Q: A nanobody covers a mostly helical surface on its target, a phosphopantetheine binding protein from Actinomycetes.

Target: MDDMLVSGSAPASSQDDLRRWLTARVADYLECPAEGIDPLVPLGEYGLDSVVALAVAGEIEDHLNVTLDSTVLWDHPSIDALARYLHPTD

Starting nanobody: QVQLVESGGGLVQAGGSLRLSCAASGSDSVFRVMGWYRQAPGKQRDFLAVITSSGSTEYADSVKGRFTISRDNAKNTAYLQMNSLKVEDTAVYYCAAVRSGERPKRYWGQGTQVTVSS

A model of the two together, with the target as the first chain:
């Protein structure tokens, strides 16, 4: 799973790749299948706490080579919200 | 082999202070995230505080203003300064640390007892 093509030339396809990648990372931390995670449900409802949230934020920074506010998973608490924030269709 | 060892727990009167330490050993890597939890008898383990390697922090509402997390990246050590302690803070305090990458994993310490007497 790579999102190294985050450019803006194919935002829907690239945003979908990011959703899949995020889902896989979260599933690893929750130790559950990726199919069990609804991208519209706030991740706190799956028991994802602040330690894991900040760990995931760091993984996103490394994956996309960006700097994020530490509040990013609180401001955008679902996989869908995160993907739309990180890879807007513009 | 990664090991986390908590220290600094003990008995303290209400209103007092303690400073907990969590030293990580068995890895040359800096942990991206380190945090503190606590568990009172018969209760779930509750999140308290977290700090990233860049210094960003978050706290549970129940401890904001009283607890301060910090870390020394060179020593792979996190600290929890606990002020204005209450009897309700009595618990076993656990350190957690997260290694990121292809195989992310949260590591736990063995815990240190904090007892706050009235």
């Amino acid at each position: 799973m790579d999102d190294m093509l985050v450019s803006g030339s194919a935002p829907a396809s690239s945003q979908d790749d990011l959703r899949r990648w995020l889902t896989a990372r979260v599933a690893d931390y929750l130790e559950c299948p990726a199919e069990g995670i609804d991208p519209l449900v706030p991740l706190g409802e799956y028991g994802l706490d602040s330690v894991v949230a900040l760990a995931v934020a760091g993984e996103i920074e490394d994956h996309l080579n960006v700097t994020l506010d530490s509040t990013v998973l609180w401001d955008h608490p679902s996989i869908d919200a995160l993907a739309r924030y990180l890879h807007p269709t513009d | 082999q990664v090991q986390l060892v908590e220290s600094g727990g003990g008995l303290v009167q209400a209103g007092g202070s303690l400073r907990l330490s969590c030293a990580a050993s068995g890895s040359d890597s800096v942990f991206r995230v380190m945090g503190w939890y606590r568990q009172a008898p018969g209760k779930q383990r509750d999140f308290l505080a977290v700090i990233t390697s860049s210094g960003s922090t978050e706290y549970a509402d129940s401890v904001k203003g009283r607890f301060t997390i910090s870390r020394d990246n060179a020593k792979n050590t996190a600290y929890l300064q606990m002020n204005s302690l209450k009897v309700e803070d009595t618990a076993v305090y656990y350190c957690a640390a997260v290694r990121s990458g292809e195989r992310p994993k949260r590591y736990w310490g063995q815990g240190t007892q904090v007892t706050v007497s009235s």

What lies on that surface?

A: The target offers hydrophobic Val51, Leu54 and Ala55, with Tyr29, Asp49, Ser50 and Asp62 nearby. All structures and outcomes here are computed, not measured. Numbering is sequential along each chain rather than by an antibody scheme, and mutations are always the binder's.

Q: Val33 in CDR1 rests on target Val51, Leu54 and Ala55, while Glu102 in CDR3 grazes target Arg25. Does V33A/E102P strengthen or weaken the complex?

A: It is predicted to weaken it greatly, leaving no reliable pose. Alanine may underfill the hydrophobic contact, or proline may distort the loop.

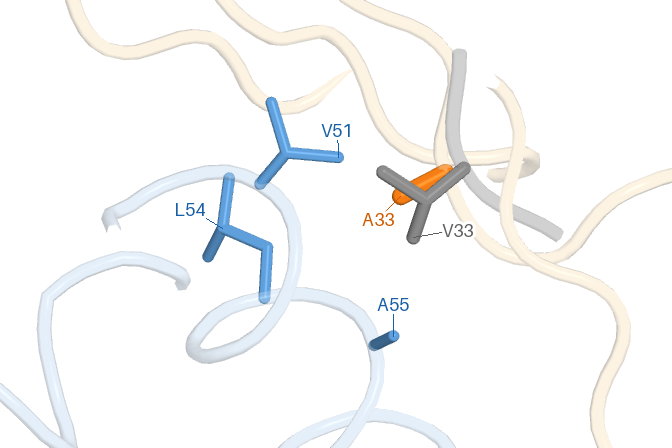
V33A beside target Val51, Leu54 and Ala55, with the old side chain gray, the new one orange and target residues blue. Here and below, any dashes link polar atoms that lie close in one sampled model; only those that persist from model to model count as bonds in the text.

Q: Gly35 in CDR1 skims target Val51, and Ser100 in CDR3 has no steady partner. Is G35E/S100D likely to hurt the interaction?

A: No, predicted binding stays about the same, though the pose changes. Glu35 hydrogen-bonds to target Ser50, and Asp100 meets target Leu54 and hydrogen-bonds to Ser70. The starting design remains the current lead.

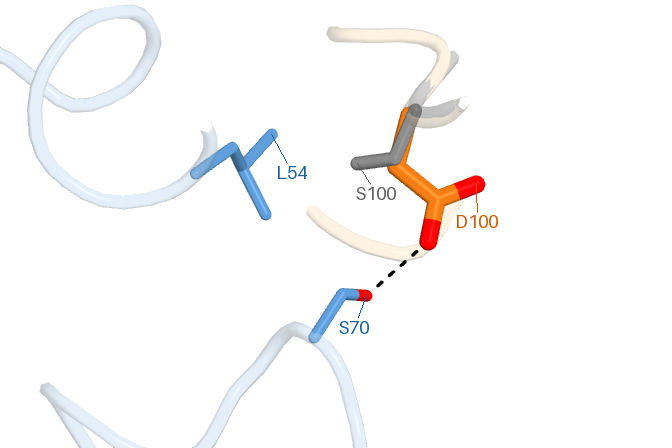
S100D near target Leu54 and Ser70, with the old binder laid onto the new pose.

Q: Glu58 in CDR2 lies against target Trp74. Does E58F push affinity up or down?

A: Far down, in the prediction. No trustworthy pose emerges, suggesting that a bulky ring fits poorly here despite the neighbouring tryptophan.

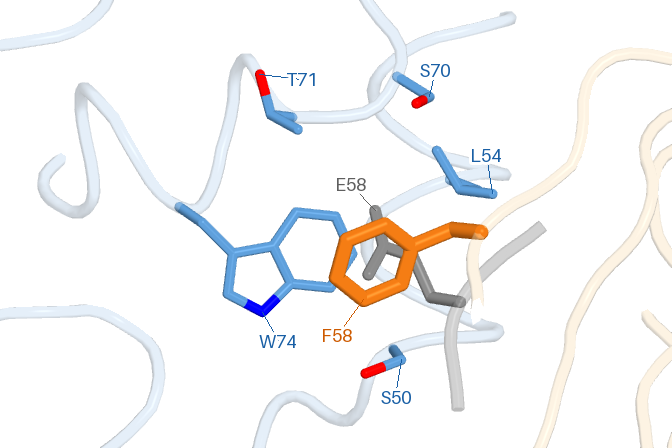
E58F with target Ser50, Leu54, Ser70 and Trp74.

Q: Arg32 in CDR1 covers target Gly58 and forms a salt bridge with Asp62, while binder Glu102 brushes target Arg25. With R32G/E102R, would binding suffer?

A: Yes, predicted binding suffers badly, and the placement becomes uncertain. Glycine cannot form the bridge, and Arg102 may repel target Arg25; either could be responsible.

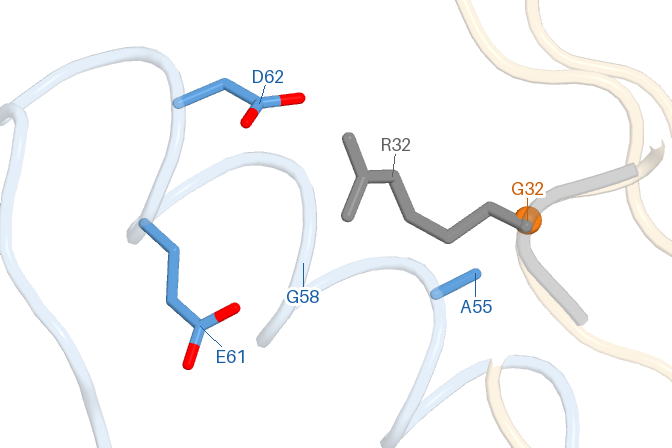
R32G near target Gly58, Glu61 and Asp62.

Q: Val50 in CDR2 contacts target Ser50, Val51 and Leu54. In CDR3, Glu102 grazes target Arg25, and Pro104 sits against Arg25 and Tyr29. Would V50T/E102W/P104D strengthen the grip?

A: No, the modelled grip is far weaker, without a dependable pose. Putting polar groups into two packing positions may be the cost.

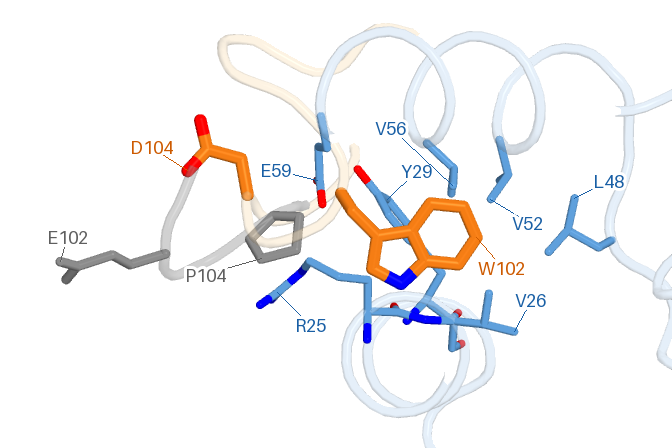
E102W and P104D laid onto the earlier pose, near target Arg25, Tyr29 and Glu59.

Q: Thr52 in CDR2 touches target Leu54, and Arg106 in CDR3 pairs with target Asp49. Does T52D/R106Q strengthen or weaken the complex?

A: It weakens the predicted complex. Asp52 still meets Leu54, but Gln106 only skims target Asp49, Val51 and Val52, and binder Val50 loses target Ser50. The missing salt bridge is a plausible cause, as is a charge beside leucine.

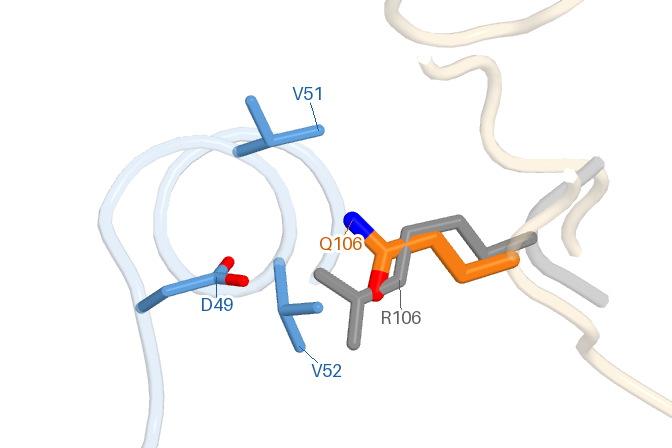
R106Q beside target Asp49, Val51 and Val52.

Q: Binder Val33 and Val50 share target Val51 and Leu54, and Pro104 meets target Arg25 and Tyr29. Is V33W/V50I/P104M likely to hurt?

A: Yes, it likely hurts severely, and no convincing pose remains. All three side chains grow, perhaps overcrowding the interface.

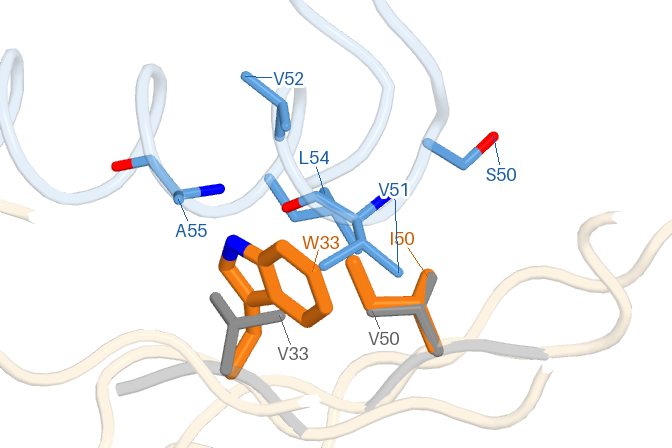
V33W and V50I laid onto the earlier pose, near target Val51, Leu54 and Ala55.

Q: Back at binder Glu58, against target Trp74, does E58D move affinity up or down?

A: Up, by prediction, and this mutant becomes the current lead. Asp58 touches and hydrogen-bonds to target Ser50 instead. The shorter side chain apparently positions its carboxylate well for that hydroxyl, something phenylalanine could not offer.

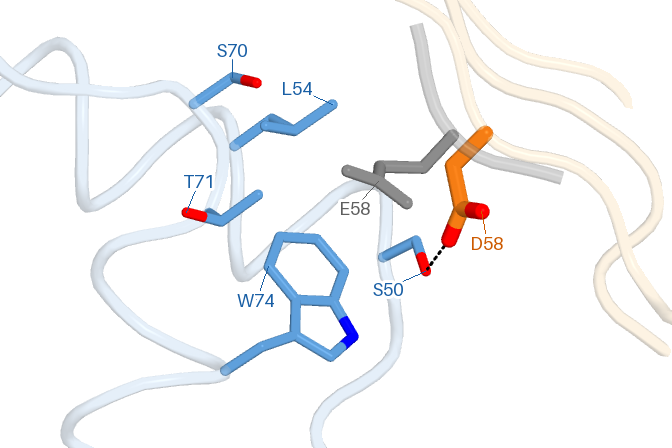
E58D with target Ser50, Leu54, Ser70 and Trp74.

Q: Binder Arg32 bridges to target Asp62, and Ser56 in CDR2 just reaches target Ser70. Would binding suffer with R32K/S56D?

A: No, predicted binding improves, and both mutations join the current lead. Lys32 keeps the bridge, Asp56 settles against Ser70, and binder Ser100 gains target Glu59. The fuller Ser70 contact may help, but this pair cannot separate the contributions.

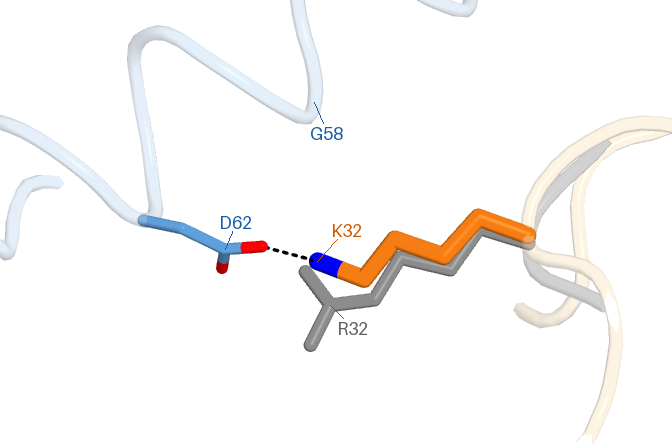
R32K near target Gly58 and Asp62.

Q: Binder Thr52 touches target Leu54, Asp56 touches target Ser70, and Val98 in CDR3 lies against target Tyr29 and Ala55. Would T52N/D56S/V98I tighten the grip?

A: No, the computed grip weakens sharply, with no credible pose. Giving up Asp56 or crowding Tyr29 with isoleucine could explain it.

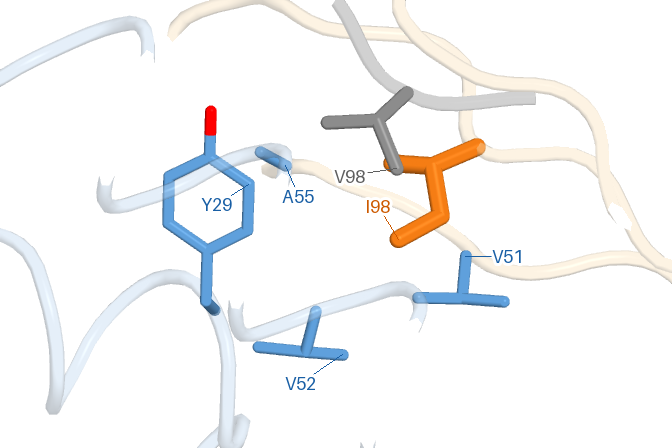
V98I among target Tyr29, Val51, Val52 and Ala55.

Q: Binder Lys32 pairs with target Asp62. Does K32R strengthen or weaken the complex?

A: Neither, in the prediction, so the current lead keeps lysine. Arginine holds the bridge and adds contact with target Gly58. Either positive residue seems adequate, which points to S56D as the source of the earlier gain.

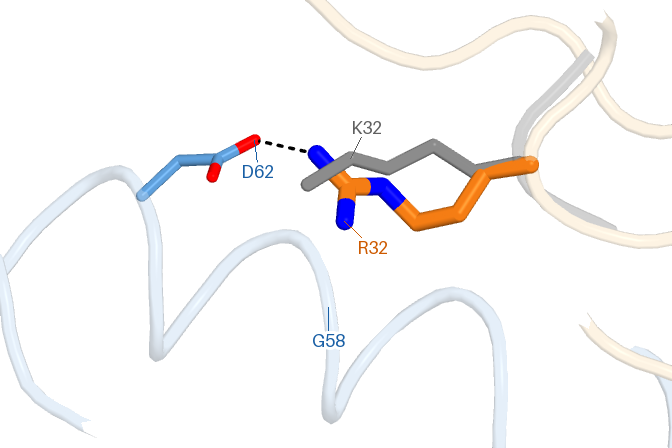
K32R near target Gly58 and Asp62.

Q: Binder Asp58 hydrogen-bonds to target Ser50. In CDR3, Gly101 skims target Arg25 and Glu59, and Pro104 contacts both, plus Asp28 and Tyr29. Is D58N/G101N/P104A likely to hurt?

A: Yes, it likely does. Asn58 keeps the hydrogen bond, but Asn101 has no steady partner and Ala104 retains only Asp28 and Tyr29. Binder Val98 also loses Tyr29, and Ser100 loses Glu59, suggesting a loosened CDR3.

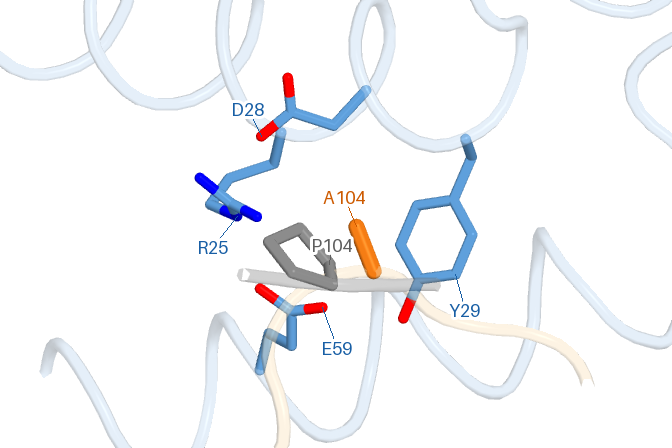
P104A with target Arg25, Asp28, Tyr29 and Glu59.

Q: Binder Lys32 and Arg106 bridge to target Asp62 and Asp49 respectively, while Arg103 in CDR3 has no lasting contact. Does K32R/R103T/R106Y send affinity up or down?

A: Predicted affinity goes down. Arg32 bridges to target Glu61 and Asp62, binder Asp56 hydrogen-bonds to target Ser70, and Thr103 stays unengaged. Tyr106 meets target Tyr29 but gives up the Asp49 bridge. That loss, shared with the Gln106 mutant, is the likeliest cause.

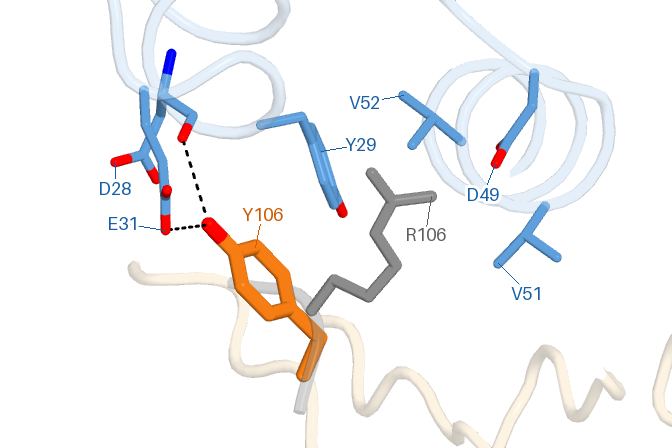
R106Y near target Tyr29, Asp49, Val51 and Val52.

Q: Binder Val50 rests on target Ser50, Val51 and Leu54. If V50P were made, would binding suffer?

A: Yes, heavily, according to the prediction. Proline keeps those contacts, yet binder Asp56 loses target Ser70 and Asp58 loses target Ser50. Lacking a backbone hydrogen-bond donor, proline probably distorts the strand leading into CDR2.

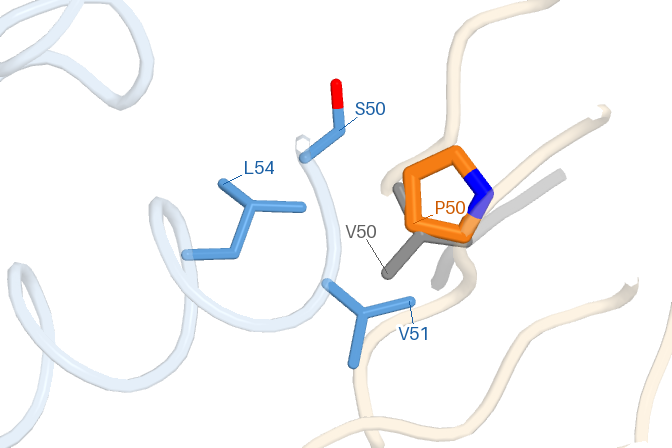
V50P against target Ser50, Val51 and Leu54.

Q: Binder Gly101 lightly touches target Arg25 and Glu59. Would G101R strengthen the grip?

A: No, it weakens the modelled grip. Arg101 finds no steady partner, although binder Arg103 gains a salt bridge with target Asp28. The contacts do not explain the decline; the loop may need glycine's flexibility.

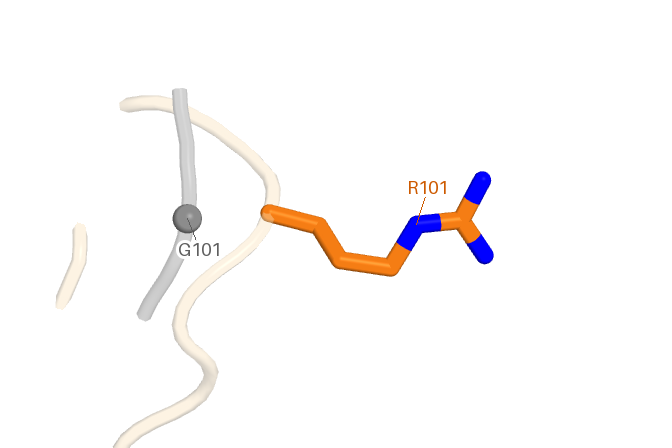
G101R, with no target residue close enough to be drawn.

Q: Ser53 in CDR2 has no stable contact, and binder Asp56 sits against target Ser70. Does S53R/D56S strengthen or weaken the complex?

A: The predicted complex is far weaker. Arg53 engages nothing steadily, and Ser56 only grazes Ser70. This again suggests that Asp56 matters, though the arginine may contribute.

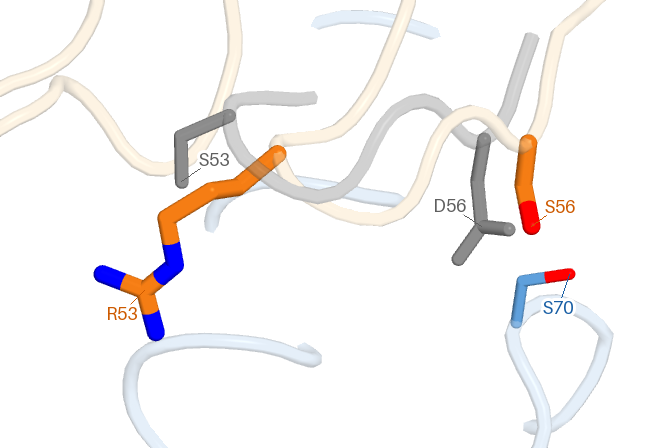
D56S and S53R, with target Ser70.

Q: Binder Lys32 pairs with target Asp62, Thr52 touches target Leu54, and Val98 meets target Tyr29 and Ala55. Is K32R/T52N/V98T likely to hurt?

A: No, it should actually help, by prediction, and all three enter the current lead. Arg32 keeps the bridge and regains target Gly58, Asn52 only brushes Leu54, and Thr98 keeps both partners, while binder Ser100 loses target Glu59. The contacts leave the gain unexplained. K32R alone changed little, which points to the other two; threonine may suit this spot by adding polarity at valine's size.

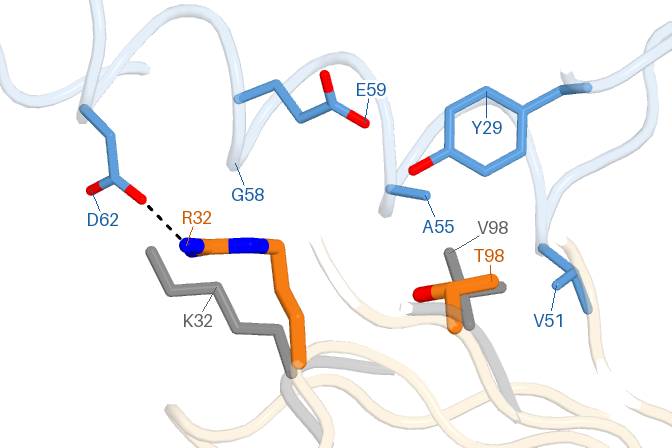
K32R and V98T with target Tyr29, Ala55, Gly58 and Asp62.

Q: Binder Arg32 contacts target Gly58 and Asp62, Gly101's backbone hydrogen-bonds to target Arg25, and Lys105 in CDR3 skims target Tyr29. Does R32I/G101M/K105R push affinity up or down?

A: Steeply down, as computed, with no reliable placement. Isoleucine cannot pair with Asp62, and methionine may restrict the loop, both consistent with earlier mutants at these positions.

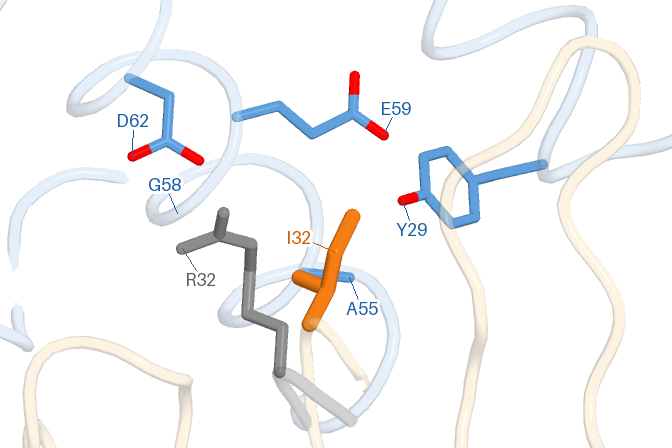
R32I near target Ala55, Gly58, Glu59 and Asp62.

Q: Binder Asp56 touches target Ser70, and Pro104 lies against target Arg25, Asp28 and Tyr29. Would binding suffer with D56R/P104V?

A: Yes, predicted binding suffers greatly. Arg56 keeps Ser70 and hydrogen-bonds to it, but Val104 contacts only target Tyr29 and Glu59, and binder Glu102 loses its backbone hydrogen bond to Arg25. Proline may hold CDR3 in shape, though the charge reversal at 56 could also be costly.

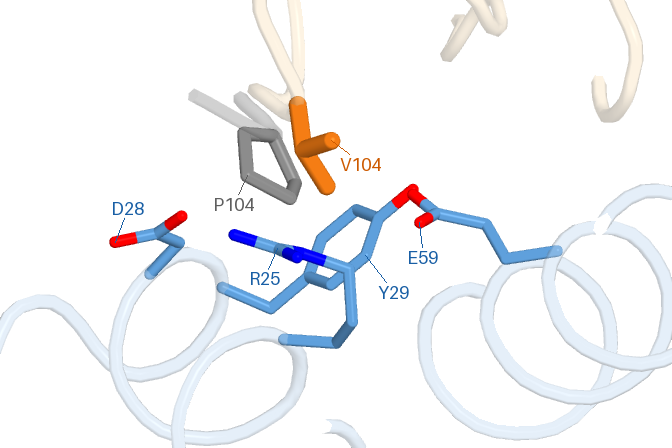
P104V with target Arg25, Asp28, Tyr29 and Glu59.

Q: Which design is best overall?

A: The current lead, carrying T52N/S56D/E58D/V98T, with Arg32 restored. Its predicted binding is far better than the starting design's, and its interface is modelled confidently.

Final sequence: QVQLVESGGGLVQAGGSLRLSCAASGSDSVFRVMGWYRQAPGKQRDFLAVINSSGDTDYADSVKGRFTISRDNAKNTAYLQMNSLKVEDTAVYYCAATRSGERPKRYWGQGTQVTVSS

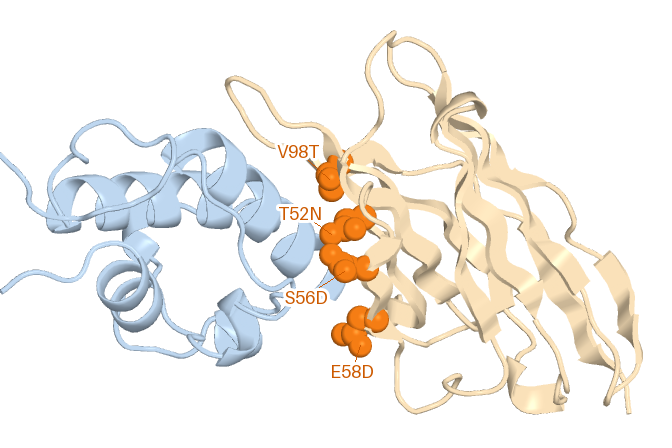
The final complex, with the target pale blue, the binder pale orange and side chains that differ from the start as orange spheres.

Q: What does this target want from a binder?

A: The predictions favor modest hydrophobic side chains, binder Val33 and Val50, over target Val51 and Leu54. Framework Phe47 and Tyr37, both untested, also cover Val51, and Tyr37 hydrogen-bonds to target Asp49.

Around that centre, they favor arginine or lysine at binder position 32 for target Asp62, and Arg106 for target Asp49. Short acidic side chains suit CDR2, with Asp56 at target Ser70 and Asp58 at target Ser50. In CDR3, they favor compact Thr98 against target Tyr29 and Ala55, along with Gly101 and Pro104. That loop's backbone hydrogen-bonds to target Arg25, and its Arg103 pairs with target Asp28.

They disfavor proline at binder position 50, phenylalanine at 58 and arginine at 101. On evidence from combined mutations, they also disfavor extra bulk in the centre, losing the positive charge at 32 or 106, and replacing Asp56 or Pro104.